Antibody side-chain swaps against a bacterial DUF4258 domain-containing protein

The antibody Fv covered a mixed surface on this bacterial DUF4258 domain-containing protein: a helix rich in charged residues, an acidic loop just beyond it, and neighboring strands bearing isoleucines and tyrosines.

Target sequence: MKKEIIYTTHLQLRIKLRDIPYKLPQKICEEAEERYFDSKTNYSVAVDNIYYKGKIREMVVVYQETIDKIEIVTIHPLKIDEKLSKIKNRRWIKK

Starting Fv: VH: QVQLVQSGAEVKKPGASVKVSCKASGYNFLVYQMHWVRQAPGQGLEWMGRIKIYNGYTKYAPRLQDRVTMTRDTSTSTVYMELSSLRSEDTAVYYCARIPSLLTDLIDPSAYWGQGTTVTVSS VL: DVVMTQSPLSLPVTLGQPASISCKSSQSLLYFSGETYLNWFQQRPGQSPRRLIYKVSNRDSGVPDRFSGSGSGTDFTLKISRVEAEDVGVYYCMQQRLKTATFGQGTRLEIK

In silico complex, binder last:
């Protein structure tokens, strides 16, 4: 069953400010294999690498999934030590 | 120019394993994923799986997932496909191929194939 | 698993005449983004496969404009407007839905 994808206002502003291709958040959300549950916010997290502005960057997509919708909340580059820290303190729980 | 150069032909006995290599050049190796596809004599193409080079994550065809392992060595820009417990029906030409995904078609939509590696399984 | 079904499996064509190859998927190939990752490959005798068409209708660089692709959802078509001798070979459709891929059985194009 096909789910509706919704971009929040925050995501739309983030896309423009970071000059991110408009379809990139949903492509990451669809294709990423590395996924977490964020125990602090109760959002889902998808992480994937992309080639962006001359570099390979790990990008974080934060989303909420229901029976019929996927709401994408934000996208941002992952900081070098951020992933390991969040996994070690059990904030990001592997899905 | 993008090149995918595979290791040479192999002759194996049933029950053995084979490891085929695919050396990539001419592009940023870490950015893309690599597919493996085989073709038995007189038959069509069969997708075996793919590996994301950046993180090493793999997905295998369900029919092969118990016997296939794909790895990469980023220091040599080389992808490996290992198939274990070989049978005569595994006799085929094995191809590596760089075929764009949802994410990588934003960068370069081009596809490239290795020259193929013949693996013969016979007693 | 997504099954890809090609027809015909054998396609004899007179030089200069059009050819048409059908590919049908067992499930819709439409992504949430509206994109469809349906590819067409050509394999000439004794050669590695070569991609002709990606995302339903986009020709790869260096592919002659006599090749075109169309379709949506589950039904896709590769057309050759005027078959040339160099077009002899086997043609495959391939789907890339999510993280997996599958090929059709292949269509052998021959000059009659």
């Amino acid at each position: 069953m096909k789910k509706e994808i919704i971009y929040t206002t925050h995501l739309q502003l983030r896309i423009k400010l970071r000059d991110i291709p408009y379809k990139l958040p949903q492509k990451i959300c669809e294709e990423a294999e590395e996924r977490y549950f964020d125990s602090k916010t109760n959002y889902s997290v998808a992480v994937d690498n992309i080639y962006y502005k001359g570099k390979i960057r790990e990008m974080v997509v934060v989303y909420q999934e229901t029976i019929d919708k996927i709401e994408i909340v934000t996208i941002h580059p992952l900081k070098i030590d951020e992933k390991l820290s969040k996994i070690k303190n059990r904030r990001w729980i592997k899905k | 120019q993008v090149q995918l150069v595979q290791s040479g032909a192999e002759v194996k006995k049933p029950g053995a394993s084979v490891k085929v290599s695919c050396k990539a050049s001419g592009y940023n190796f870490l950015v893309y994923q690599m597919h493996w596809v085989r073709q038995a004599p007189g038959q069509g193409l069969e997708w075996m799986g793919r590996i994301k080079i950046y993180n090493g994550y793999t997905k295998y065809a369900p029919r092969l997932q118990d016997r296939v392992t794909m790895t990469r060595d980023t220091s040599t820009s080389t992808v490996y496909m290992e198939l274990s417990s070989l049978r005569s029906e595994d006799t085929a030409v094995y191809y590596c191929a760089r075929i764009p995904s949802l994410l990588t078609d934003l960068i370069d939509p081009s596809a490239y194939w290795g020259q193929g590696t013949t693996v013969t399984v016979s007693s | 698993d997504v099954v890809m079904t090609q027809s015909p499996l054998s396609l004899p064509v007179t030089l200069g005449q059009p050819a048409s190859i059908s590919c049908k998927s067992s499930q819709s190939l439409l992504y949430f983004s509206g994109e469809t990752y349906l590819n067409w490959f050509q394999q000439r005798p004794g050669q590695s496969p070569r991609r002709l068409i990606y995302k339903v209708s986009n020709r790869d660089s260096g592919v002659p404009d006599r090749f075109s692709g169309s379709g949506s959802g589950t039904d896709f078509t590769l057309k050759i407007s005027r078959v040339e001798a160099e077009d002899v070979g086997v043609y495959y459709c391939m789907q890339q839905r999510l993280k997996t891929a599958t090929f059709g059985q292949g269509t052998r194009l021959e000059i009659k």

Every complex described here was modeled, so each binding outcome is a prediction rather than a measurement. Numbering runs sequentially along each chain. Binder residues are labeled heavy or light, and the partners they contact belong to the target. Each design was made from, and compared with, the best so far, called the incumbent.

1. Light phenylalanine 32 was swapped to isoleucine. Its ring had rested against target Lys2, Lys3, Ile5, Glu30 and Ile70, with a backbone hydrogen bond to Glu30. Predicted affinity stayed about level. Isoleucine kept only the packing against Ile5 and Glu30, suggesting that the ring's wider reach added little.

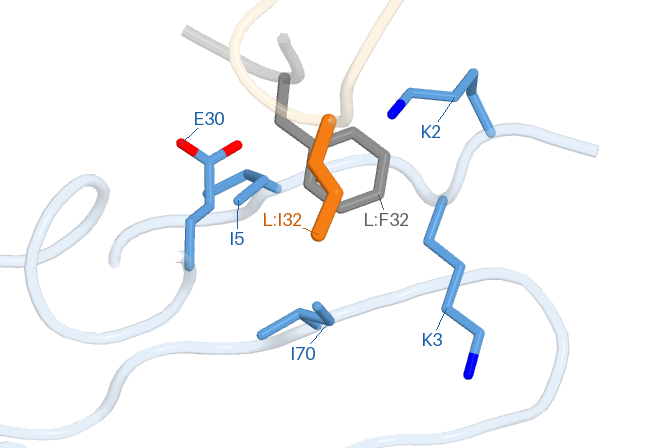
Light phenylalanine 32 (gray) to isoleucine (orange), with target Lys2, Lys3, Ile5, Glu30 and Ile70 in blue. Throughout, dashed lines are the polar contacts of just the one model drawn; the text follows the consensus of the predictions, so the two can differ.

2. Light lysine 99, which had no lasting target contact, went to isoleucine. This design performed much like the incumbent in silico. Isoleucine found no partner either, which probably explains why exchanging charge for a hydrophobic group mattered so little.

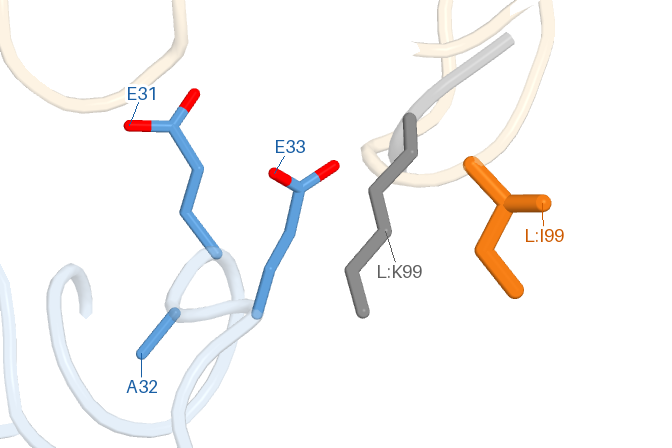
Light lysine 99 to isoleucine, with target Glu31, Ala32 and Glu33.

3. Light phenylalanine 32, lying against the target's N-terminal stretch, Glu30 and Ile70, was changed to tyrosine. Predicted binding was essentially unchanged. Tyrosine retained Ile5, Glu30, Ile70 and the backbone bond but lost Lys2 and Lys3, so those contacts again looked dispensable.

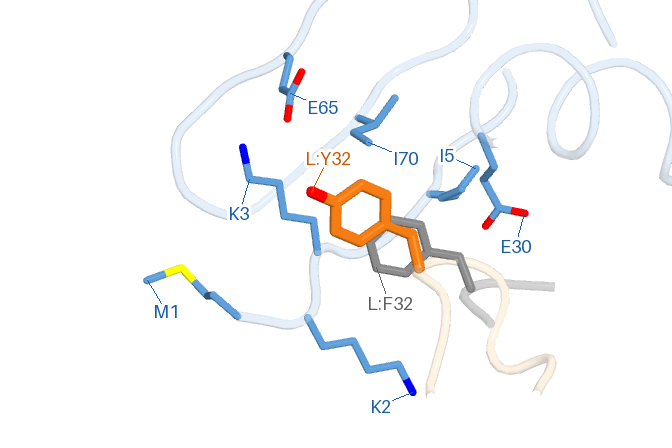
Light phenylalanine 32 to tyrosine, with target residues including Lys2, Lys3, Ile5, Glu30 and Ile70.

4. This design combined heavy serine 101 to threonine, light phenylalanine 32 to tyrosine and light glutamate 35 to aspartate. The serine had hydrogen-bonded to target Glu31, the phenylalanine had covered the Ile5 patch, and the glutamate had formed a salt bridge with Lys27. Predicted affinity held about steady. All those interactions survived, as one might expect when a hydroxyl, a ring and an acid are each replaced in kind.

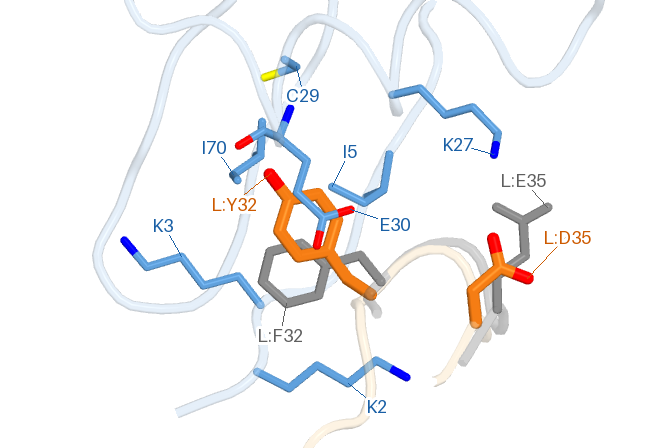
Light phenylalanine 32 to tyrosine and light glutamate 35 to aspartate, with target residues including Ile5, Lys27, Glu30 and Ile70.

5. The swaps were heavy tyrosine 57 to histidine, heavy leucine 103 to methionine and light serine 33 to phenylalanine. The tyrosine had leaned on target Glu33 and Glu34, the leucine had sat among Lys27, Ile28, Glu31, Asp48 and Ile50, and the serine had grazed Lys23, Gln26 and Glu30. The design was predicted to bind more weakly. Its placement on the target was too uncertain to read contacts from, and no single swap could be blamed.

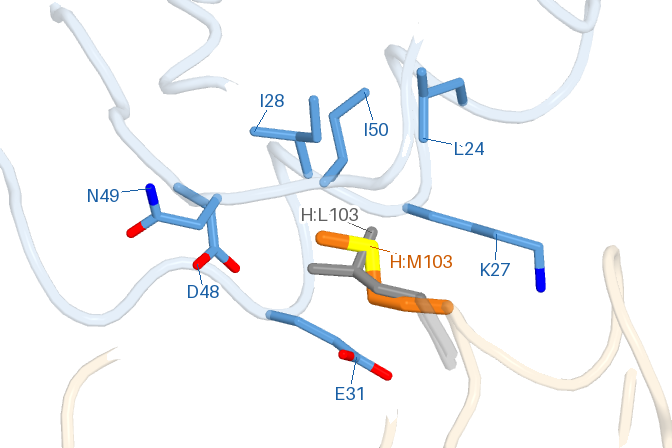
Heavy leucine 103 to methionine, with target residues including Lys27, Ile28, Glu31, Asp48 and Ile50.

6. Heavy tyrosine 54, which lay against target Asn49 and Ile56, was swapped to valine. The modeled complex was about as stable as before. Valine reached both partners, so a small hydrophobic side chain apparently sufficed.

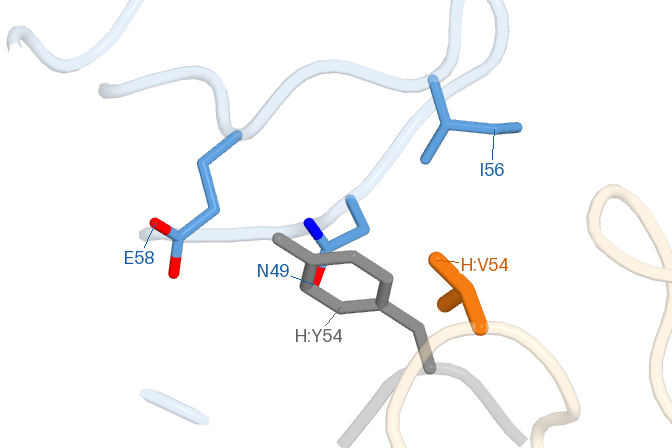
Heavy tyrosine 54 to valine, with target Asn49, Ile56 and Glu58.

7. Heavy tyrosine 54 to phenylalanine removed the hydroxyl from that same ring on target Asn49 and Ile56. Predicted affinity hardly moved, leaving the starting Fv as the incumbent. Both contacts persisted, implying that the hydroxyl contributed little in this background.

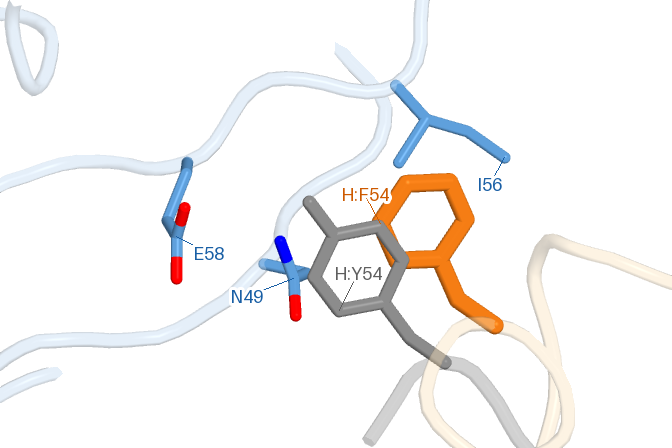
Heavy tyrosine 54 to phenylalanine, with target Asn49, Ile56 and Glu58.

8. Heavy glutamine 33, a CDR-H1 residue without a consistent target partner, went to tyrosine. Predicted affinity rose, and this design became the incumbent. The ring only brushed target Glu33, but heavy Lys52 gained a hydrogen bond to Asn49, heavy Leu102 met Glu30, and light Phe32 formed a backbone-to-backbone bond with Lys3. The benefit may have been indirect, although the last two contacts had also appeared without any gain.

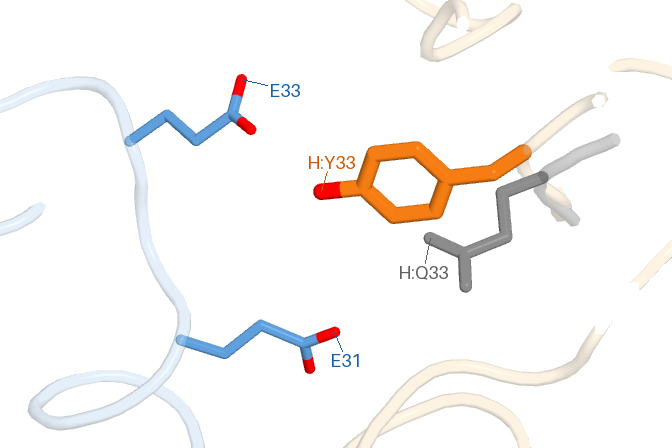
Heavy glutamine 33 to tyrosine, with target Glu31 and Glu33.

9. Light lysine 99, still without a regular contact, was changed to histidine. The design outperformed the incumbent in silico and replaced it. Histidine packed against target Glu31 and Glu33 and hydrogen-bonded to the Glu31 backbone. A compact polar ring seemed to fit this helix end in a way that neither flexible lysine nor nonpolar isoleucine had.

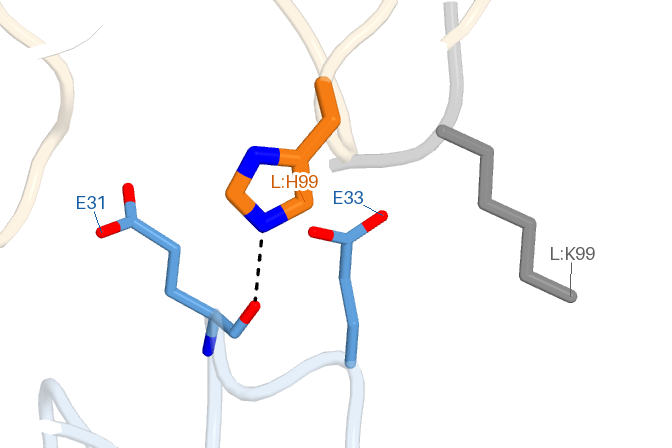
Light lysine 99 to histidine, with target Glu31 and Glu33.

10. Heavy serine 101, hydrogen-bonded to target Glu31, was swapped to tyrosine. Predicted affinity fell. Tyrosine held no stable contact, and neighboring heavy Leu102 lost its backbone bonds to Lys27 and Glu31. Since threonine had been tolerated in design 4, the ring's bulk probably disturbed how CDR-H3 sat on the helix.

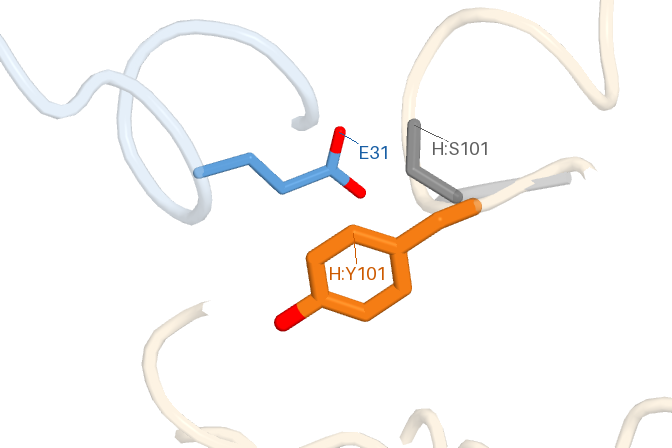
Heavy serine 101 to tyrosine, with target Glu31.

11. Heavy lysine 59, which only skimmed target Glu33, went to histidine. The swap was predicted to destabilize the complex. Histidine nevertheless packed against Glu33 and hydrogen-bonded to it, so its own contacts did not explain the result. Losing positive charge near an acid may have mattered, as may the lost packing of heavy Leu103 against Ile50.

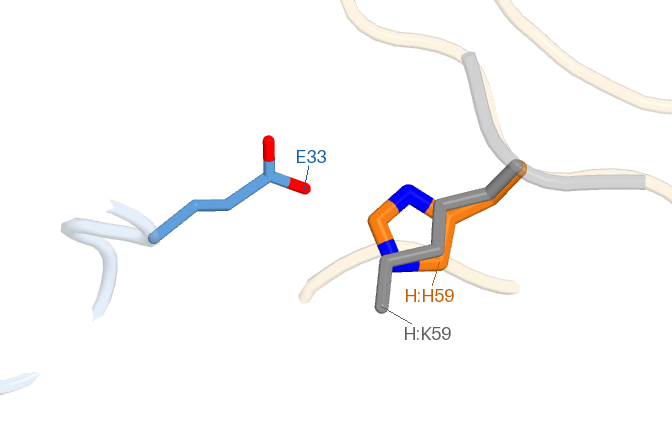
Heavy lysine 59 to histidine, with target Glu33.

12. The swaps were heavy valine 31 to glycine, heavy leucine 103 to isoleucine and light tyrosine 31 to methionine. The valine had touched target Tyr51 and Ile56, the leucine Ile28 and Ile50, with a backbone bond to Glu31, and the tyrosine Glu30. Predicted to bind more tightly, this design became the incumbent. Heavy Ile103 kept leucine's contacts and added packing against Lys27, Glu31 and Asp48, while methionine stayed on Glu30. Glycine made only glancing contact, but heavy Asn28 reached Tyr51 and heavy Tyr54 hydrogen-bonded to Glu58. Better seating of the heavy loops is plausible, though no swap was tested alone.

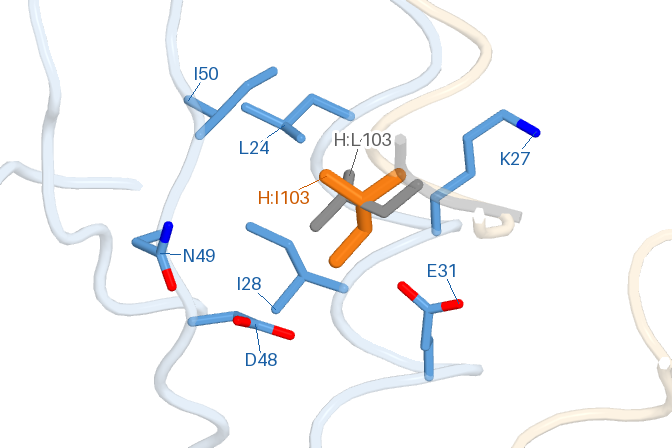
Heavy leucine 103 to isoleucine, with target residues including Lys27, Ile28, Glu31, Asp48 and Ile50.

13. Light serine 33, by now hydrogen-bonded to target Glu30, was changed to lysine. The design underperformed in silico. Lysine settled on no partner, and the bonds from light Phe32 to Lys3 and heavy Tyr54 to Glu58 disappeared. Complementary charge apparently could not replace a short, well-placed hydroxyl.

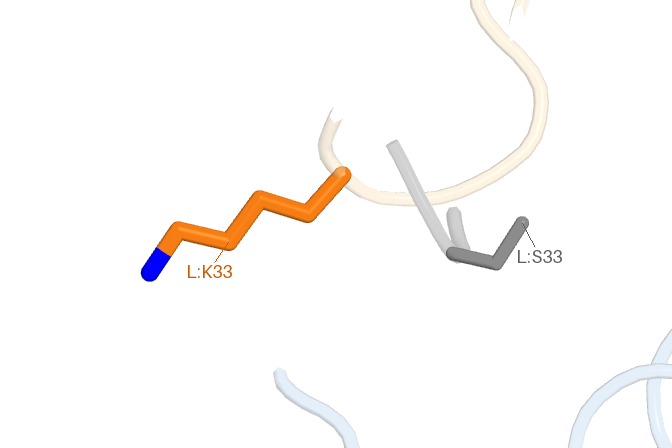
Light serine 33 to lysine, with the old binder laid onto the new pose and no target residue near enough to draw.

14. Heavy arginine 50, salt-bridged to target Glu33, went to tyrosine. Predicted affinity fell. Tyrosine scarcely reached Glu33, light His99 lost its contact there, and heavy Tyr54 let go of Glu58. The likeliest cost was the missing charge pair, which a neutral ring cannot supply.

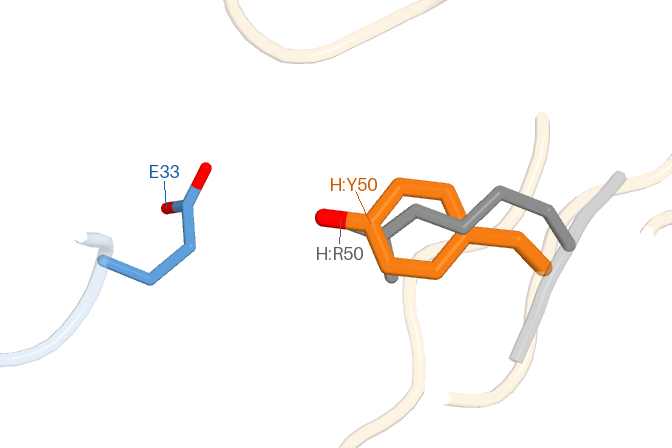
Heavy arginine 50 to tyrosine, with target Glu33.

15. This design combined heavy isoleucine 103 to histidine, light methionine 31 to aspartate and light leucine 98 to tyrosine. The isoleucine had bridged the target helix and the Ile50 strand, while both light residues had rested on Glu30. It was predicted to bind far more weakly, and no reliable binding arrangement emerged. A polar ring beside Ile28 and Ile50, an acid facing Glu30, or crowding by tyrosine could each have contributed.

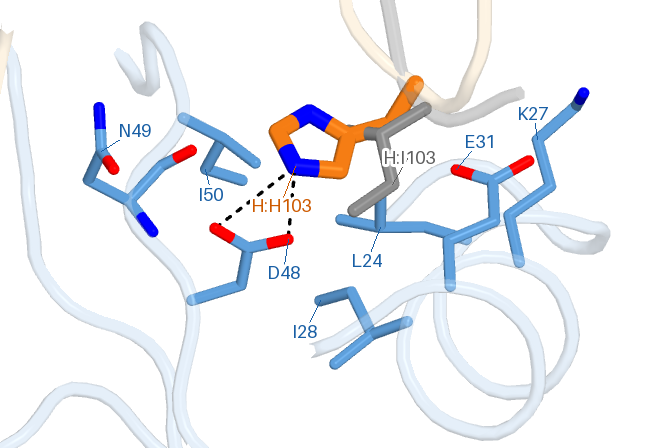
Heavy isoleucine 103 to histidine, with target residues including Lys27, Ile28, Glu31, Asp48 and Ile50.

16. Heavy lysine 59, which in this incumbent formed a salt bridge with target Glu33, was swapped to tyrosine. Weaker binding was predicted. Tyrosine packed against Glu33, and heavy Lys52 picked up a salt bridge to it, apparently without making up the loss. As with histidine, the result pointed to a preference for positive charge here.

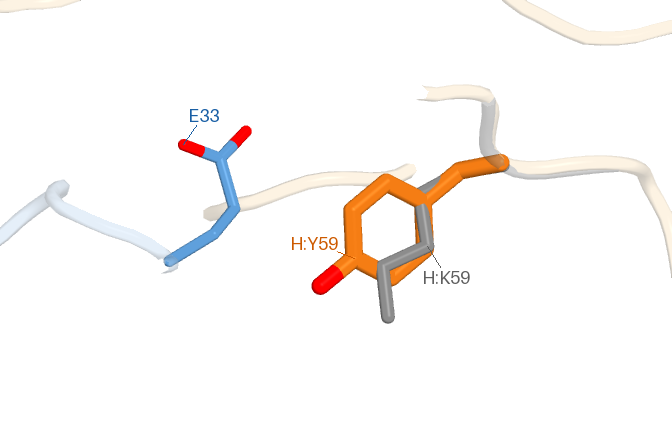
Heavy lysine 59 to tyrosine, with target Glu33.

Design 12 was the best overall, carrying heavy Gly31, Tyr33 and Ile103 with light Met31 and His99. It was predicted to bind far more tightly than the starting Fv, although its interface was modeled with only moderate confidence.

Final Fv: VH: QVQLVQSGAEVKKPGASVKVSCKASGYNFLGYYMHWVRQAPGQGLEWMGRIKIYNGYTKYAPRLQDRVTMTRDTSTSTVYMELSSLRSEDTAVYYCARIPSLITDLIDPSAYWGQGTTVTVSS VL: DVVMTQSPLSLPVTLGQPASISCKSSQSLLMFSGETYLNWFQQRPGQSPRRLIYKVSNRDSGVPDRFSGSGSGTDFTLKISRVEAEDVGVYYCMQQRLHTATFGQGTRLEIK

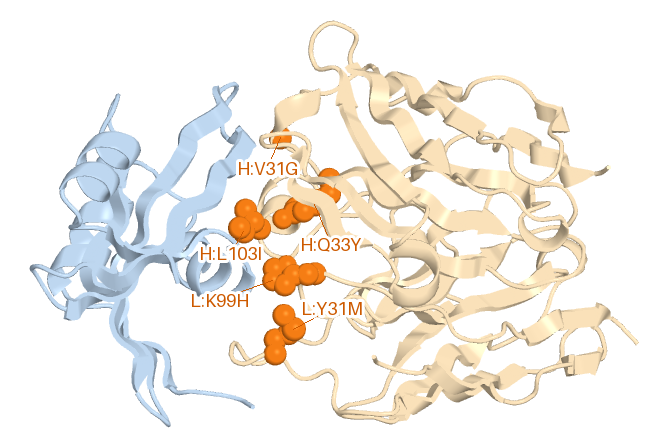
The whole final complex, with the target pale blue, the binder pale orange and side chains that differ from the start as orange spheres.

For this target, the predictions favored a branched hydrophobic residue at heavy 103, against target Ile28 and Ile50, surrounded by matched charges. Heavy Arg50 and Lys59 paired with target Glu33, heavy Lys52 with Asp48, and heavy Asp105 and light Glu35 with Lys27. They also favored small hydroxyl side chains at heavy 101 and light 33 for the helix glutamates, histidine at light 99 and tyrosine at heavy 33. Light 32 and heavy 54 accepted either aromatic or aliphatic packing when tested in the starting Fv.

The predictions argued against removing positive charge from heavy 50 or 59 and against putting long or bulky side chains in place of those serines. Methionine or histidine at heavy 103 and an acid facing target Glu30 also deserve caution, though they were tested only alongside other swaps.